Design review of a nanobody against a T9SS type A sorting domain

The target was a T9SS type A sorting domain-containing protein from Bacteroidota, and the sequence used may be a single domain of it. The site took in a strand near the N-terminus, the loop that follows it, and neighbouring strands and loops bearing aromatic, aliphatic and acidic side chains.

Target sequence: MSSDTLYITNKTNGPLHAVISDKVTGSNVMTCELQPGPNEIAITALNSGAYMFCLSDDNNDIFYQQKIIRD

Starting nanobody: QVQLQESGGGLVQAGGSLRLSCAASGGDYILVRMGWFRQAPGKEREFVAASIPLTGSTYYADSVRGRFTISRDNAKNTVYLEMNSLKPEDTAVYYCAALMVDVYSELESDVEVFWGQGTQVTVSS

Predicted structure:
Amino acid sequence: MSSDTLYITNKTNGPLHAVISDKVTGSNVMTCELQPGPNEIAITALNSGAYMFCLSDDNNDIFYQQKIIRD
Amino acid sequence: QVQLQESGGGLVQAGGSLRLSCAASGGDYILVRMGWFRQAPGKEREFVAASIPLTGSTYYADSVRGRFTISRDNAKNTVYLEMNSLKPEDTAVYYCAALMVDVYSELESDVEVFWGQGTQVTVSS
């Protein structure tokens, strides 16, 4: 991952819950709520390493995950 | 282009059973949640059940828990709703819904819900 920002357009009618966790420790390092429409998630504060970007709903169950590598 | 195709609705007597199905096709996407909503006349659309491919988890509205079962066929991108012990209050149009992620790059994606046209379920007393 060489950029400082994730761009996620929420084309649904309600908020989505985003969590970025450290892939090694499992610790949540960022959380945010993605309102309908375009969303920008700044990841400049993340140290180099491997992370998992996860989306969940109101039940806190992860329905999508994507690996992110920070250099 | 994403298409959801529903089937299985109909008229049934109270206490009876129906099985709905919804097949997703078209488009280049990641299917991340699929399930059912319903809308009775004069009421808001309400959640019924959902299945999450990533985890295999299933969720049910309290009003249907224990009577309805959602299942999924990953090979066909199809979700099923088995409805047992049907009651007149289950009468509604049942809509299939699919939540999808369209990934443009490592940094950019869209999350979108797609809806079927609905299938009528009528439970007579």

All structures and effects on binding described here were computed, so they are plausible estimates rather than measurements. Residues are numbered sequentially along each chain, not by an antibody scheme.

In the starting model, the binder's CDR3 lay alongside the target like an extra strand, with Leu107, Ser109 and Val111 making backbone hydrogen bonds to target Tyr7, Thr9 and Lys11. Binder Val32, Ile52, Leu54, Leu99 and Val101 gathered around target Phe63 and Tyr64. Each trial was made from, and compared with, the parent sequence, meaning the best design up to that point.

Trial 1 made the swap S105L in CDR3, where Ser105 only grazed target Gln66. The modelled interface deteriorated sharply. The binder could no longer be placed on the target with confidence. So faint a contact did not explain the loss, although the loop may have needed a small or polar residue here to hold its shape.

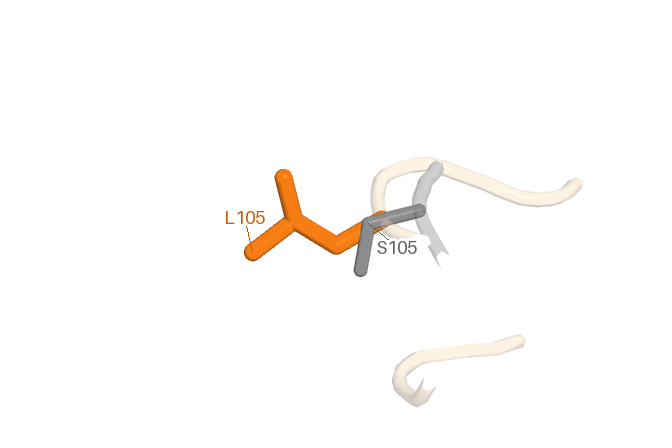
The S105L swap, with the old side chain in gray and the new one in orange; target residues, blue in close-ups, are too distant to appear. Here and below, any dashes link polar atoms that lie close in one sampled model; the discussion ignores those that don't recur across predictions.

Trial 2 tested D110G in CDR3. Asp110 rested against target Lys11 and formed a salt bridge with it. The result was a large deterioration of the modelled interface, with no reliable bound arrangement. Glycine removed the charge and probably also loosened the backbone in the middle of the paired strand, and either effect could have been responsible.

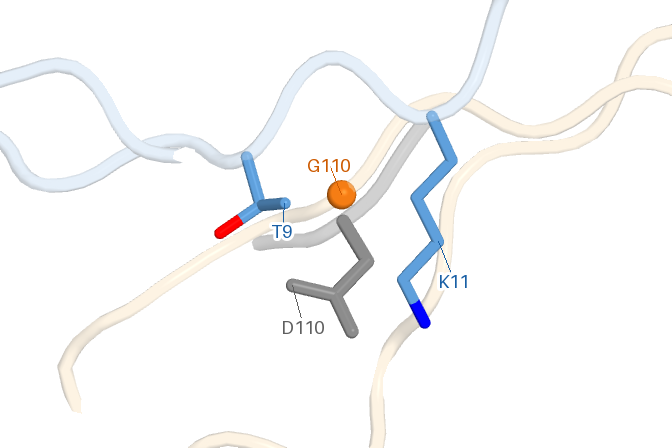
The D110G swap beside target Thr9 and Lys11.

In trial 3, L99Y replaced a CDR3 leucine that leaned on target Phe63. The modelled interface was essentially unchanged, and the parent sequence stayed. Tyr99 touched target Thr12 instead, apparently trading one contact for another of similar worth.

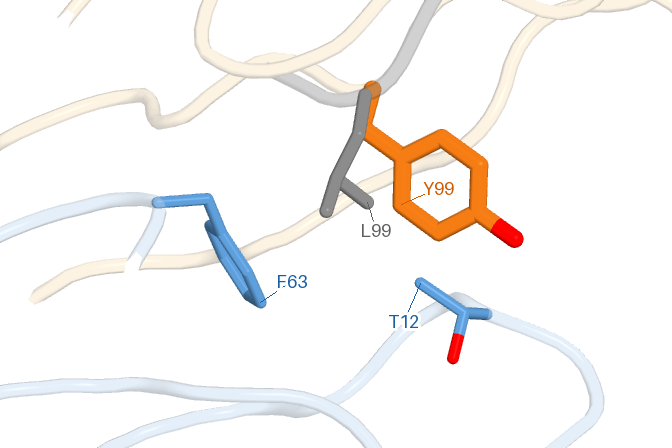
The L99Y swap with target Thr12 and Phe63.

Trial 4 made Y104L, at a CDR3 tyrosine with no lasting contact with the target. The modelled interface improved, and Leu104 entered the parent sequence. The leucine made no consistent contact either, so contacts did not explain the gain. An indirect effect on the conformation of CDR3 was one possibility.

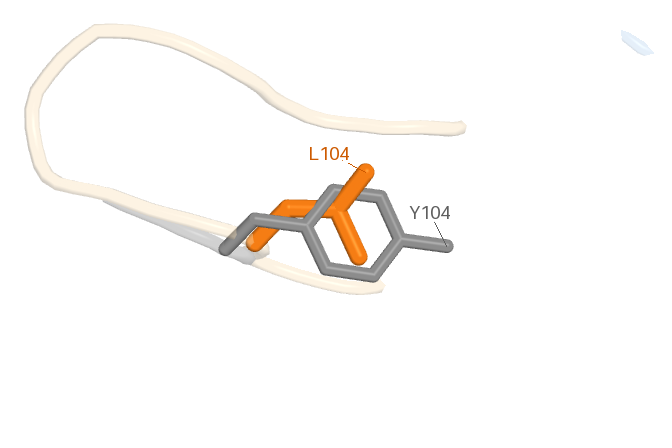
The Y104L swap, with no target residue near enough to be drawn.

Trial 5 introduced S109M. Binder Ser109 engaged the target through its backbone, which hydrogen-bonded to that of Tyr7 and Thr9. This swap improved the modelled interface and was carried forward. Met109 kept the backbone bonds, while its side chain reached target Ile8, Phe53 and Tyr64. Methionine is long, flexible and nonpolar, and it probably covered a hydrophobic surface beside the strand that serine was too short to reach.

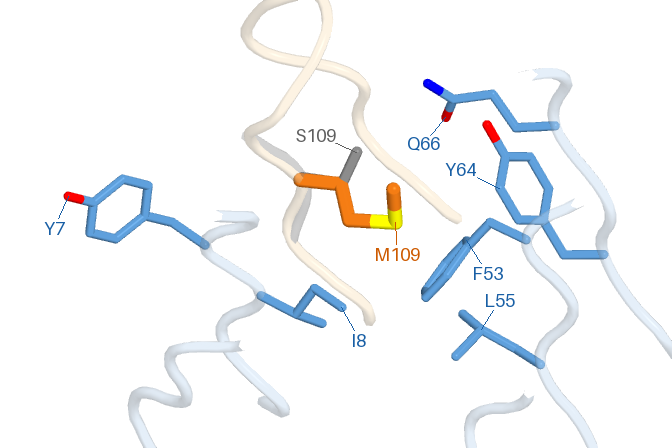
The S109M swap among target Tyr7, Ile8, Phe53, Leu55, Tyr64 and Gln66.

Trial 6 tested E106P in CDR3, where the backbone of Glu106 hydrogen-bonded to target Gln66. The modelled interface held level, and the swap was not kept. Pro106 made the same bond, which suggested that the glutamate side chain contributed little and that the local backbone could accommodate a proline ring.

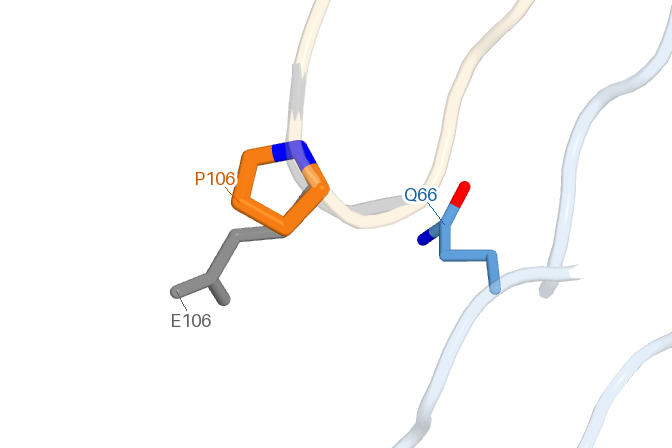
The E106P swap next to target Gln66.

Trial 7 combined R33Y in CDR1 with L54I in CDR2. Arg33 formed a salt bridge with target Asp57, and Leu54 lay across target Ile62, Phe63, Tyr64 and Gln65. Together the swaps made the modelled interface deteriorate severely. Tyr33 found no stable partner, and Ile54 reached only Phe63 and Gln65, although binder Asp110 gained a hydrogen bond to target Thr9. The lost charge pair and the poorer fit of a differently branched side chain may both have mattered, but this trial could not separate them.

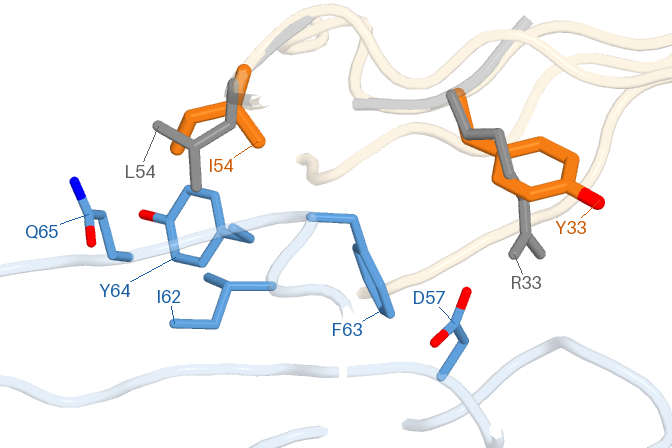
The R33Y and L54I swaps with target Asp57, Ile62, Phe63, Tyr64 and Gln65.

Trial 8 made D110E, lengthening the binder's acidic partner for target Lys11. There was no appreciable change in the modelled interface, so aspartate stayed. Glu110 preserved the salt bridge but rested against target Thr9 instead of Lys11, and binder Glu106 picked up a contact with target Met1. Set beside the glycine result, this suggested that an acidic side chain was useful here and that its exact length mattered less.

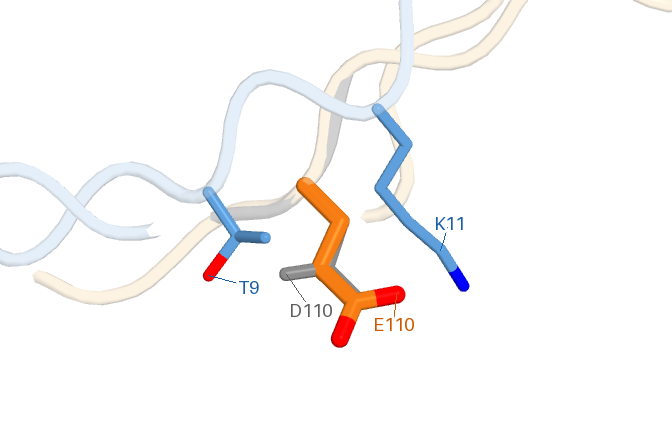
The D110E swap with target Thr9 and Lys11.

Trial 9 paired L54A with V111P. Binder Leu54 covered the target stretch from Ile62 to Gln65, while Val111 touched target Leu16 and made backbone bonds to Thr9 and Lys11. The modelled interface deteriorated greatly. Ala54 lost regular contact with the target, binder Ile52 came away from Asp61 and Phe63, and binder Met109 left Ile8. Pro111 touched target Ile8, Asn10 and Leu16 and kept the bond to Lys11, but lost the one to Thr9, as expected of a residue with no amide hydrogen. New contacts between binder Asp110 and Thr9 did not compensate. Thinner CDR2 packing and interrupted strand pairing were both plausible causes, and neither swap was tested alone.

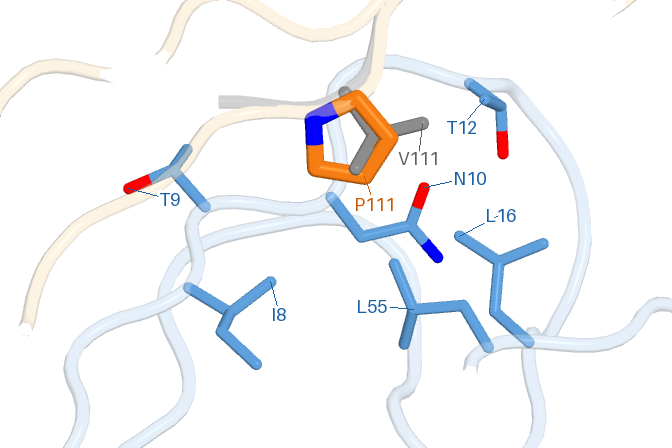
The V111P swap among target Ile8, Thr9, Asn10, Thr12, Leu16 and Leu55.

In trial 10 the swap was L107F. Binder Leu107 sat against target Ser3 and Leu6 and paired its backbone with Tyr7. The modelled interface remained much as before, and leucine was retained. Phe107 kept these contacts and added target Ser2. Chain ends are often mobile and exposed, which may be why extra contact near the N-terminus brought no benefit.

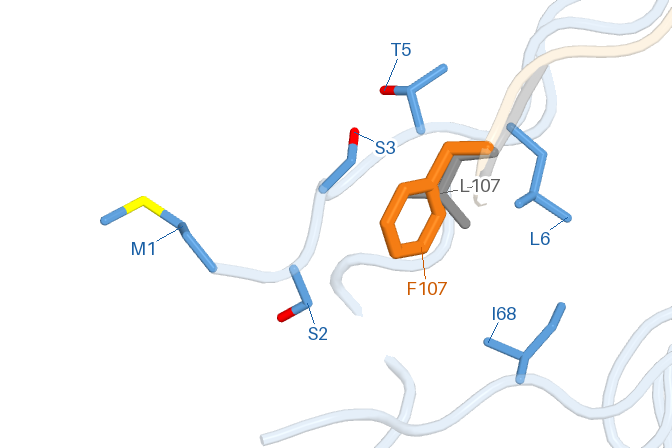
The L107F swap with target Met1, Ser2, Ser3, Thr5, Leu6 and Ile68.

Trial 11 brought together V32T in CDR1 and L99F in CDR3. Val32 contacted target Phe63 and Tyr64, and Leu99 also met Phe63. A steep deterioration of the modelled interface followed. The contacts did not account for it: both new residues kept their partners, Thr32 added a hydrogen bond to the Phe63 backbone, and binder Val111 gained contact with Phe63. Burying a hydroxyl beside aromatic rings may have been costly, or the rigid Phe99 may have crowded the patch. The earlier tolerance of Tyr99 pointed weakly toward V32T, without isolating it.

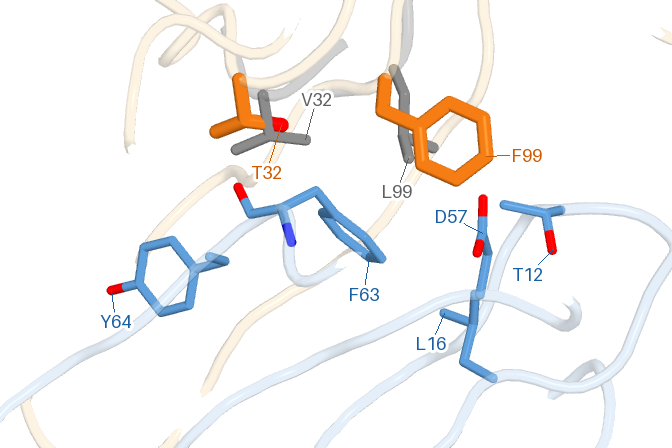
The V32T and L99F swaps with target Thr12, Leu16, Asp57, Phe63 and Tyr64.

Trial 12 tested R33Y alone, replacing the binder arginine that paired with target Asp57. The modelled interface deteriorated, though less than in trial 7. This time Tyr33 hydrogen-bonded to Asp57 and lay against both it and target Phe63. A neutral hydrogen bond and added packing thus seemed an incomplete substitute for the salt bridge. Because the parent sequence was the same in both trials, the comparison also implied that L54I had added to the earlier loss.

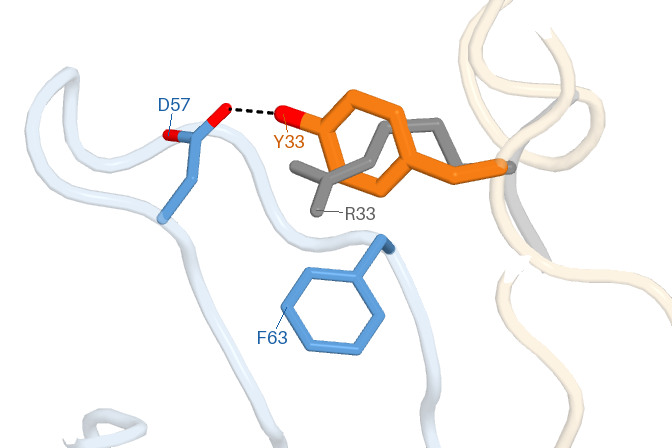
The R33Y swap beside target Asp57 and Phe63.

Trial 13 made V111Y, at the binder valine that faced target Leu16 and paired with the backbone of Thr9 and Lys11. The modelled interface deteriorated drastically, and the prediction gave no dependable placement of the binder. Tyrosine was probably too large for the space, and a strand held by backbone bonds has little freedom to move aside.

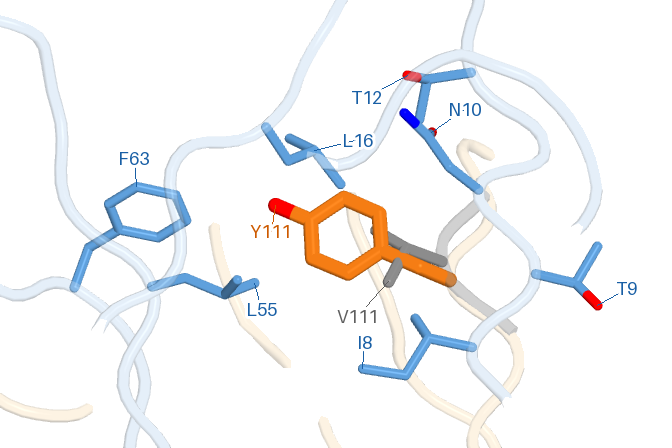
The V111Y swap with target residues including Ile8, Thr9, Leu16, Leu55 and Phe63.

Trial 14 combined Y59R in CDR2 with V111I in CDR3. Binder Tyr59 lay against target Asp61 and hydrogen-bonded to it, and the Val111 side chain touched target Leu16. With this pair the modelled interface improved, and both swaps joined the parent sequence. Arg59 formed a salt bridge with Asp61 and touched the target's Asn59. Ile111 kept the backbone bonds and the Leu16 contact while extending to target Ile8 and Leu55. A positive charge likely suited the acidic loop, and one extra carbon may have filled space that tyrosine overfilled, but the gain could not be assigned to either swap.

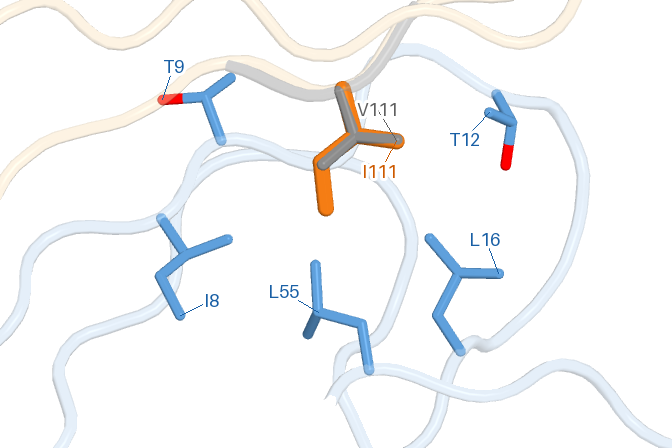
The V111I swap among target Ile8, Thr9, Thr12, Leu16 and Leu55.

Trial 15 tested M109G. Binder Met109 contacted target Ile8, Phe53 and Tyr64 and made backbone bonds to Tyr7 and Thr9. The modelled interface deteriorated by a wide margin. Gly109 still made the backbone bonds, but the side-chain packing was gone. Binder Glu106 also lost its bond to target Gln66, while Glu112 gained a salt bridge with target Lys11. Together with trial 5, this argued that the hydrophobic side chain added something beyond strand pairing, though glycine's flexibility may have deepened the loss.

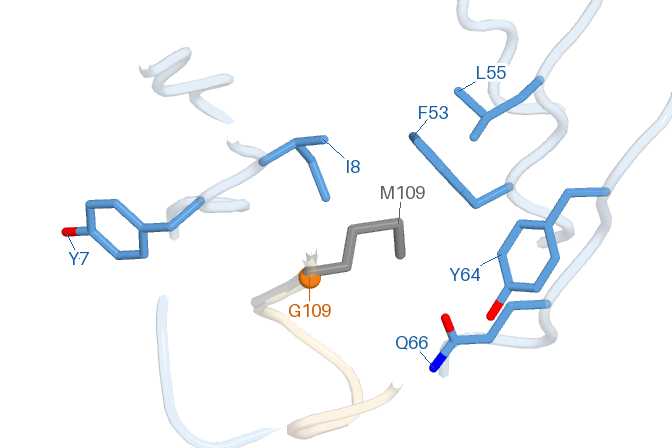
The M109G swap with target Tyr7, Ile8, Phe53, Leu55, Tyr64 and Gln66.

Trial 16 repeated D110E in the updated parent sequence, where Asp110 still touched target Lys11 and paired with its charge. The modelled interface again stayed about the same, and the swap was left out. Glu110 kept the salt bridge and leaned on target Thr9, while binder Ile111 lost contact with target Ile8. Either acid appeared to serve in both backgrounds.

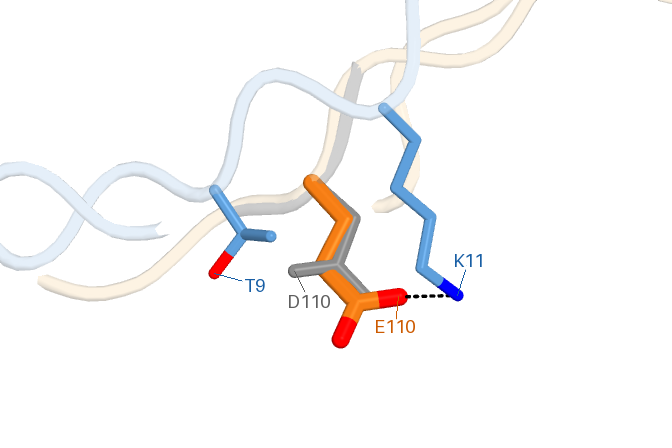
The D110E swap alongside target Thr9 and Lys11.

The best design overall came from trial 14 and carried Y59R, Y104L, S109M and V111I. Its modelled interface was greatly improved over the start and was predicted with confidence.

Final nanobody: QVQLQESGGGLVQAGGSLRLSCAASGGDYILVRMGWFRQAPGKEREFVAASIPLTGSTRYADSVRGRFTISRDNAKNTVYLEMNSLKPEDTAVYYCAALMVDVLSELEMDIEVFWGQGTQVTVSS

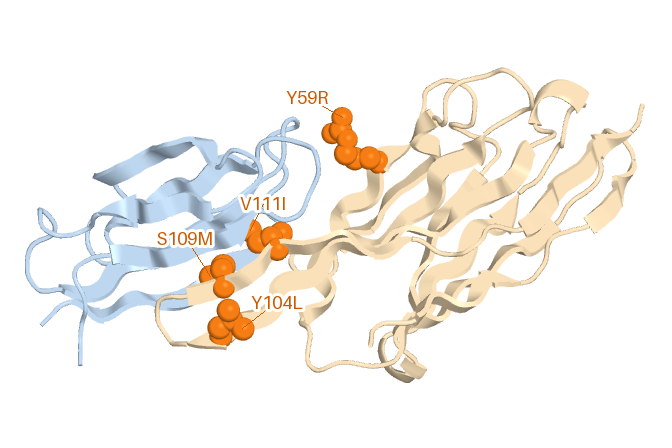
The whole final complex, with the target in pale blue, the binder in pale orange and the side chains that differ from the start as orange spheres.

The predictions favored a binder whose CDR3 paired, through the backbone of positions 107, 109 and 111, with target Tyr7, Thr9 and Lys11, and set well-sized nonpolar side chains beside that strand. Methionine suited position 109, facing target Ile8, Phe53 and Tyr64, and isoleucine or valine suited position 111, facing Leu16. Around target Phe63 and Tyr64, the best models kept the binder's aliphatic residues, including Val32 and Leu54. They also carried complementary charges: arginine at 33 for target Asp57, either acid at 110 for target Lys11, and arginine at 59 for target Asp61, though that swap was tested only with V111I. Leucine was preferred to tyrosine at 104, for no reason visible in the contacts.

The predictions disfavored glycine at binder positions 109 and 110, tyrosine at 33 and 111, and leucine in place of Ser105. Proline at 111, alanine or isoleucine at 54, and V32T with L99F appeared only in double swaps that fared poorly, so they warrant caution on less direct evidence. Tyrosine at 99, proline at 106 and phenylalanine at 107 were tolerated but offered no predicted gain.